Mutating a minibinder against a phage major capsid protein

The binder covers a mostly helical surface on the phage major capsid protein from Candidatus Accumulibacter, where leucines and alanines form a nonpolar strip bordered by arginines and glutamates. All structures and outcomes here are computed, so read each binding effect as a prediction.

Target sequence: MSKHLCELQARKTTLVKEARSLTDPAASKKRDLTDEEVSAFDALRTRIDASSVAIGREAALIADENR

Starting 94-residue minibinder: SPEEDREAAMDLALDILVFALRVQRASPGLDPEFMRRLKSAIRRFYEKAEAGRVTKEDFREVERLLREFEGMIGGGKEEAEKYLRQLEELERRL

A model of the two together, with the target as the first chain:
Amino acid sequence: MSKHLCELQARKTTLVKEARSLTDPAASKKRDLTDEEVSAFDALRTRIDASSVAIGREAALIADENR
Amino acid sequence: SPEEDREAAMDLALDILVFALRVQRASPGLDPEFMRRLKSAIRRFYEKAEAGRVTKEDFREVERLLREFEGMIGGGKEEAEKYLRQLEELERRL
Repeated sequence: MSKHLCELQARKTTLVKEARSLTDPAASKKRDLTDEEVSAFDALRTRIDASSVAIGREAALIADENR
Repeated sequence: SPEEDREAAMDLALDILVFALRVQRASPGLDPEFMRRLKSAIRRFYEKAEAGRVTKEDFREVERLLREFEGMIGGGKEEAEKYLRQLEELERRL
């Protein structure tokens, strides 16, 4: 895996970990997220989606280069 | 690159916001007015970074509040120091 692709994957992993840190405690205690937690989660979701797109683009370019 | 720095600032703001929320939940005795100011500054920073309009003064405001936060928390000082270093690095690149 290329260094750039590894870096993109690492960023996504961190964002997912942060999202989990909001949802896992709430699920464990069977409570709803607060409005602040929902807002933070939504922003994290947006960043995770952008990260997934960047990863997909990089992987596709690497595949093209290796043909 | 400017785009990578913009995205790094947005992601760092979210890391700090989640940290603040986690600590506040664990430590209900923290001053609620201070916590409101900290979270508000982080949200403004995120929005300005998203718009490509974050300034050195915006970095310094979050850094100042995060240092104050570090001084009042019993646990998480190492995490606060990590985020301060990351803010200072991105500020330097601005």

The binder lays its first helix along this surface, with its second helix alongside. Each round mutates the baseline, meaning the best design so far.

Round 1 changes binder Arg43, which forms a salt bridge from the second helix to target Glu36, to Trp. The change seems to hurt predicted binding badly. No reliable bound arrangement emerges, plausibly because the bulky, neutral ring cannot replace the charge pair.

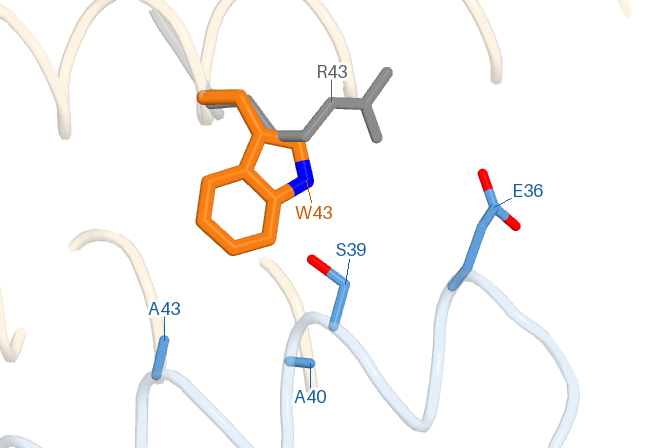
Arg43 to Trp, overlaid on the baseline pose, with the old side chain gray, the new one orange, and target Glu36, Ser39, Ala40 and Ala43 blue. These views use one predicted model apiece and draw its polar contacts as dashes; the text goes by what most predictions agree on, which may be fewer bonds.

Round 2 combines Asp15 to Ala, Leu21 to Gly and Tyr46 to Pro. Binder Asp15 sits near the like-charged target Glu18, Leu21 rests against target Glu36, and Tyr46 grazes target Ala43 and Arg47. Modelling suggests much poorer binding, with no dependable placement. Glycine and proline both tend to destabilize helices, though no single mutation can be blamed.

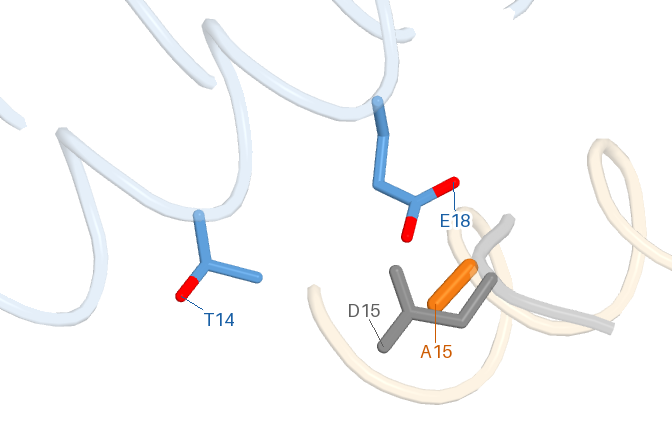
Asp15 to Ala, with target Thr14 and Glu18.

Round 3 changes Arg43, the partner of target Glu36, to Lys. The calculations indicate that this favors complex formation, and Lys43 joins the baseline. The salt bridge survives, while binder Glu79 comes near the like-charged target Glu18. Together with the Trp result, this suggests that positive charge matters here, but the contacts don't explain why lysine beats arginine.

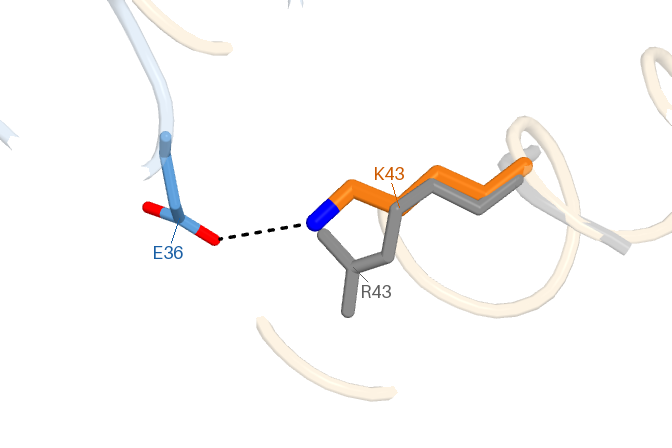
Arg43 to Lys, with target Glu36.

Round 4 changes Glu7, which lies against target Arg47 from the binder's first helix, to Gln. The mutation seems to do serious harm, leaving no convincing modelled complex. Glutamine keeps the shape and drops the charge, so lost attraction to the arginine may contribute, although Glu7 shows no salt bridge to it.

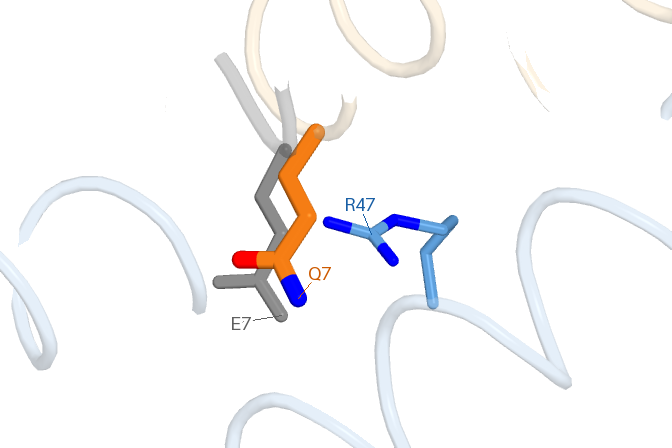
Glu7 to Gln, with target Arg47.

Round 5 takes the same Glu7, still beside target Arg47, to Phe. The prediction is for far weaker binding. The binder again finds no clear position, perhaps because a large ring fits this polar edge poorly.

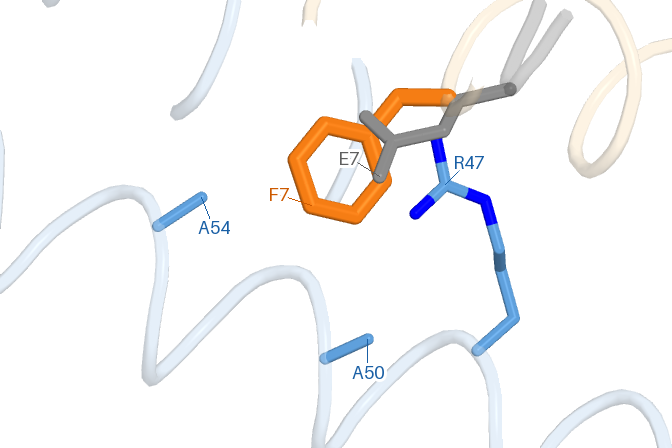
Glu7 to Phe, with target Arg47, Ala50 and Ala54.

Round 6 combines Leu12 to Ile, Leu14 to His and Val18 to Phe. Binder Leu12 has no consistent target contact, Leu14 nestles against target Ala43, Leu44 and Arg47, and Val18 meets target Glu18 and Leu22. The calculations indicate that the set strongly disfavors association, and the new contacts cannot be trusted. A polar histidine on the nonpolar strip, or crowding by phenylalanine, could be responsible.

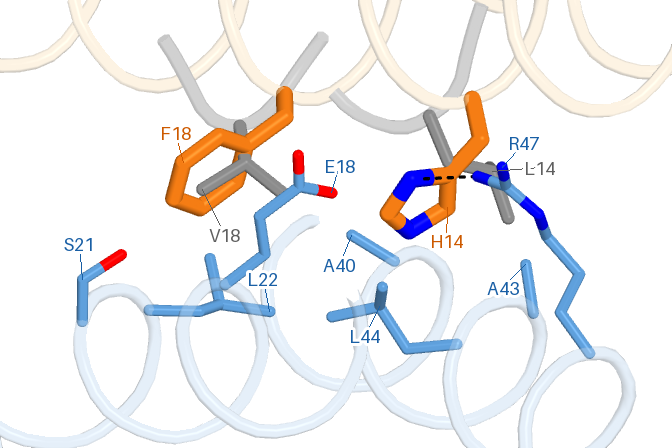
Leu14 to His and Val18 to Phe, with target residues including Glu18, Leu22, Ala43, Leu44 and Arg47.

Round 7 changes Lys39 to Ile. This second-helix lysine both leans on target Glu36 and forms a salt bridge with it. The change seems to help predicted binding, so Ile39 is carried forward. It only brushes Glu36, but binder Leu17 now reaches target Ala40, binder Leu21 adds target Glu37, and binder Glu79 is no longer close to target Glu18. With Lys43 already pairing with Glu36, a second bridge may be worth less than closer seating of the first helix.

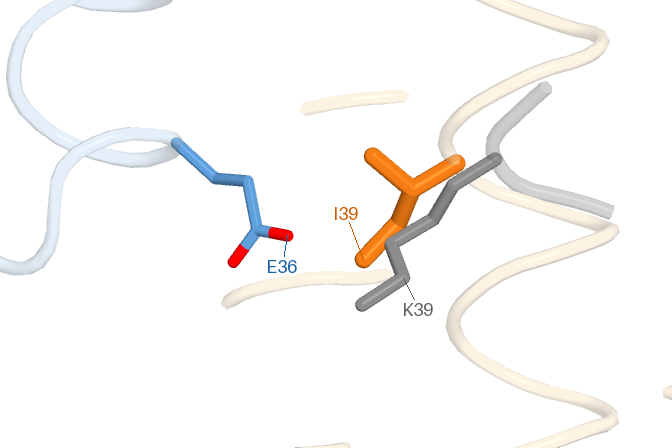
Lys39 to Ile, with target Glu36.

Round 8 changes Ala8, a first-helix residue with no lasting target contact, to Leu. Modelling suggests essentially unchanged binding, and the baseline keeps Ala8. Leucine finds no steady partner either, which probably explains the indifference.

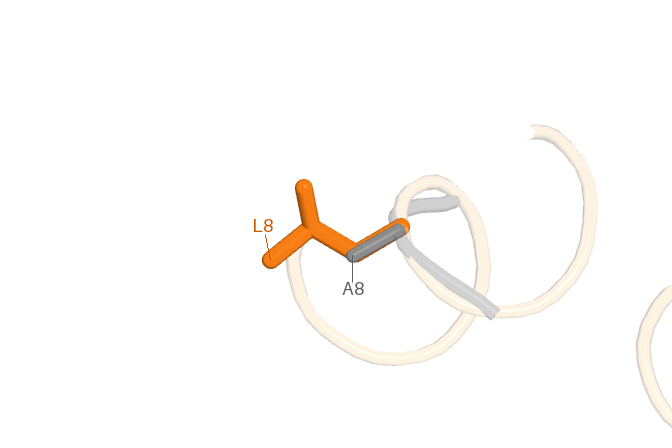
Ala8 to Leu, with no target residue near enough to draw.

Round 9 changes Asp15, now pressed against the like-charged target Glu18, to Asn. The calculations indicate that this disfavors complex formation, so Asp15 stays. Asn15 touches target Thr14 and Glu18, and binder Ala8, Asp11 and Val18 gain packing against target Arg11, Arg47 and Leu44 respectively, but binder Leu17 loses target Ala40. These mixed shifts don't clearly explain the decline. Simply removing the negative charge is apparently not enough.

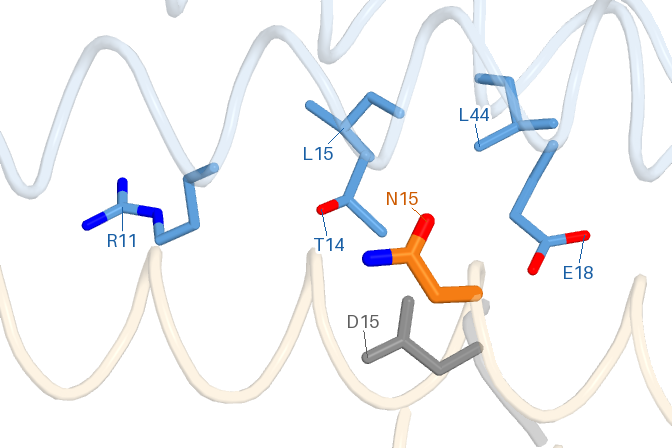
Asp15 to Asn, with target Arg11, Thr14, Leu15, Glu18 and Leu44.

Round 10 combines Leu12 to Phe, Leu21 to Thr and Arg22 to Asp. Binder Leu12 has no regular partner on the target, Leu21 lies against target Glu36 and Glu37, and Arg22 skims target Ser21. The combination seems very damaging, with no credible complex predicted. Shortening Leu21 or adding an acid near a glutamate-rich surface might be the cause.

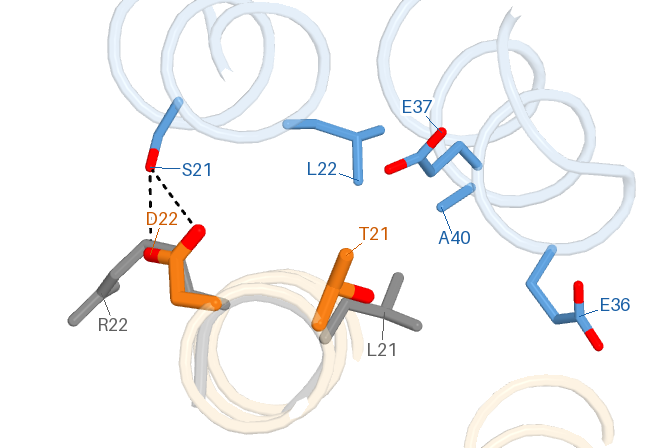
Leu21 to Thr and Arg22 to Asp, with target Ser21, Leu22, Glu36, Glu37 and Ala40.

Round 11 combines Glu4 to Pro, Asp11 to Trp and Leu14 to Arg. Binder Glu4 just reaches target His4, Asp11 bridges target Arg11 and Arg47 while touching target Leu15, and Leu14 covers target Ala43, Leu44 and Arg47. Modelling suggests far poorer binding and yields no settled arrangement. Likely liabilities are the lost salt bridges and a new positive charge beside target Arg47.

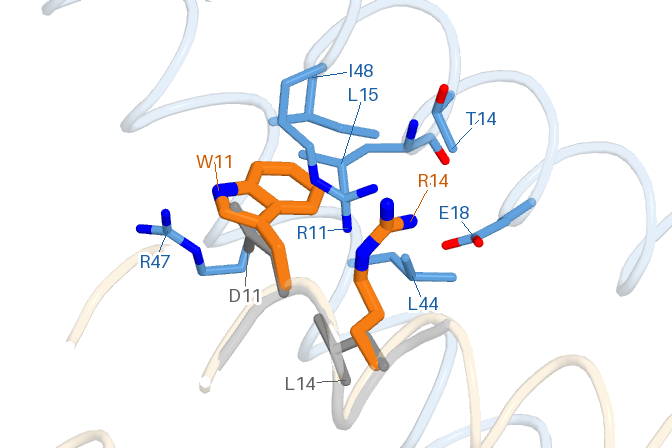
Leu14 to Arg and Asp11 to Trp, overlaid on the baseline pose, with target residues including Arg11, Leu15, Leu44 and Arg47.

Round 12 changes Arg22, in light contact with target Ser21, to Tyr. The calculations indicate that this heavily disfavors binding, and the binder's placement becomes uncertain. So faint an original contact doesn't explain so large a loss.

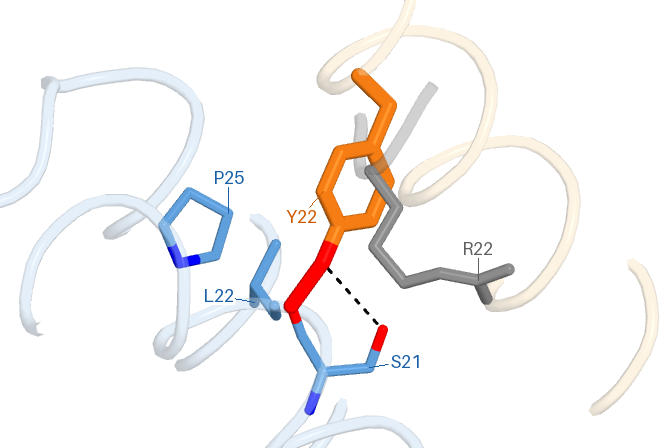
Arg22 to Tyr, with target Ser21, Leu22 and Pro25.

Round 13 combines Glu4 to Arg, Asp11 to Glu and Leu14 to Pro. The old residues respectively graze target His4, pair with target Arg11 and Arg47, and cover the patch around target Leu44. These changes seem to hurt severely, and no trustworthy complex is predicted. Proline within the contact helix is a natural suspect, but the longer acid and the charge reversal aren't tested separately.

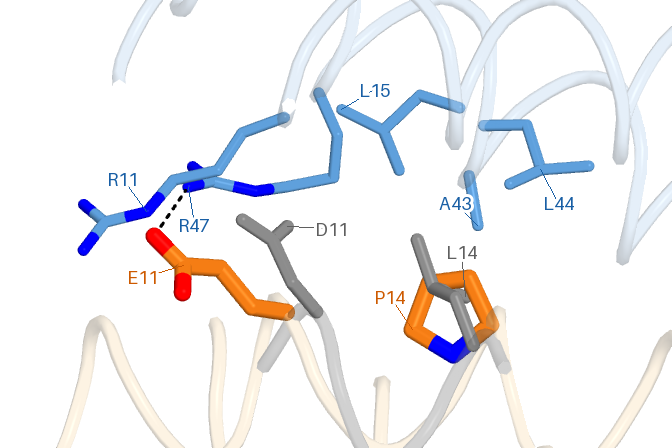
Leu14 to Pro and Asp11 to Glu, with target Arg11, Leu15, Ala43, Leu44 and Arg47.

Round 14 combines Asp11 to Ser, Leu14 to Ala and Arg25 to Gln. Asp11 and Leu14 have the partners just described. Binder Arg25 bridges target Glu37, hydrogen bonds to the backbone of target Leu22, touches target Ala27 and sits near target Arg31. The prediction is for much weaker binding, without a well-defined position. Removing charge pairs and nonpolar bulk together probably leaves too little grip.

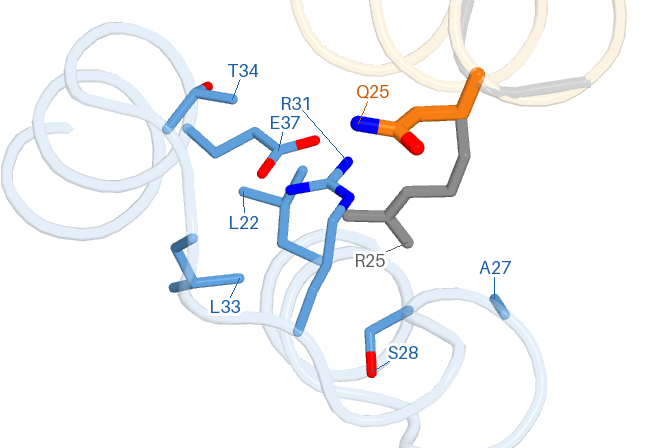
Arg25 to Gln, overlaid on the baseline pose, with target residues including Leu22, Ala27, Arg31 and Glu37.

Round 15 combines Glu7 to Ala, Asp15 to Ile and Gly76 to Ala. Binder Glu7 rests on target Arg47, Asp15 abuts target Glu18, and Gly76 sits in a loop without stable target contact. The calculations indicate that the trio favors complex formation, and all three enter the baseline. Ile15 fits against target Thr14, Leu15 and Glu18, Ala7 only skims target Arg11 and Arg47, and Ala76 gains no steady partner. Trading charge repulsion for nonpolar packing at position 15 is a plausible reason, though nothing isolates it. Glu7 is evidently replaceable in this company, so lost charge may not be the whole story in rounds 4 and 5.

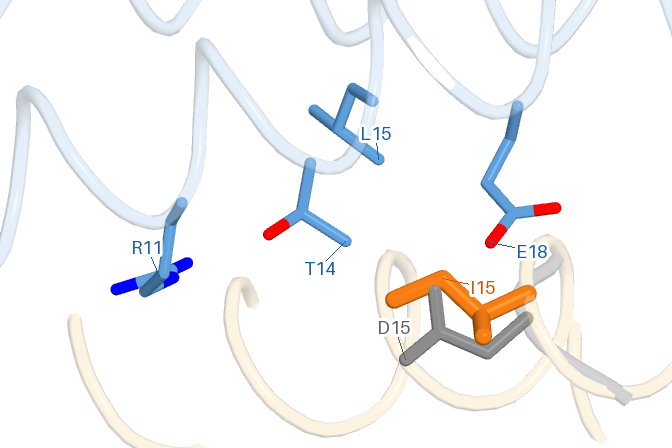
Asp15 to Ile, with target Arg11, Thr14, Leu15 and Glu18.

Round 16 changes Leu21, which lies against target Glu36, to Ile. The change seems to do little to predicted binding, so Leu21 stays. Ile21 keeps that contact, binder Asp11 and Ile39 gain packing against target Arg47 and Glu36 respectively, and binder Tyr46 loses its hold on Arg47. The shifts may roughly cancel.

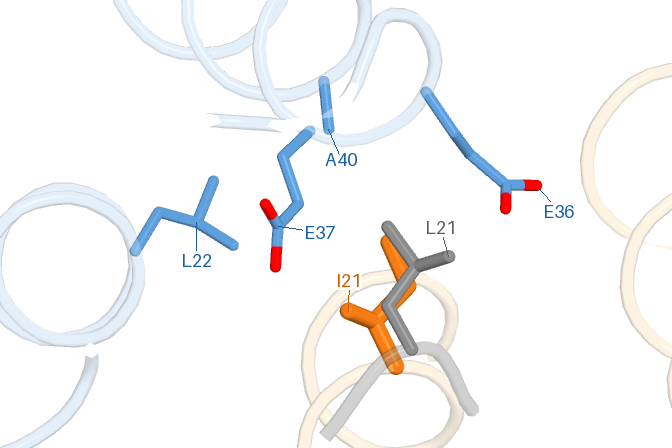
Leu21 to Ile, with target Leu22, Glu36, Glu37 and Ala40.

The best design comes from round 15 and is predicted to bind far better than the start, with a confidently modelled interface. It carries Glu7 to Ala, Asp15 to Ile, Lys39 to Ile, Arg43 to Lys and Gly76 to Ala.

Final sequence: SPEEDRAAAMDLALIILVFALRVQRASPGLDPEFMRRLISAIKRFYEKAEAGRVTKEDFREVERLLREFEGMIGGAKEEAEKYLRQLEELERRL

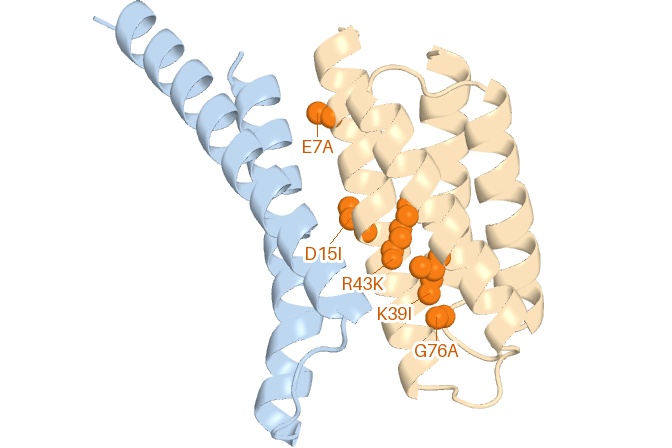
The whole final complex, with the target pale blue, the binder pale orange and side chains that differ from the start as orange spheres.

For this target, the predictions favor an unbroken first helix with aliphatic side chains on its contact face. Binder Leu14 covers target Ala43, Leu44 and Arg47, while Ile15 and Val18 cover target Thr14, Leu15, Glu18 and Leu22. Either Leu or Ile at binder position 21 suits target Glu36, and binder Met10 and Tyr46 lie against target Arg47.

Around that core, they favor complementary charges: binder Asp11 for target Arg11 and Arg47, Arg25 for target Glu37, and Lys43 for target Glu36, with Ile preferred to another lysine at binder position 39. The case for positions 11, 14, 18 and 25 rests on contacts and combined mutations, so their individual needs are less certain.

The predictions argue against Trp at binder position 43, Tyr at 22, Gln or Phe at 7 and Asn at 15. They also disfavor combinations that put proline or glycine into the contact helices or replace Asp11 and Leu14.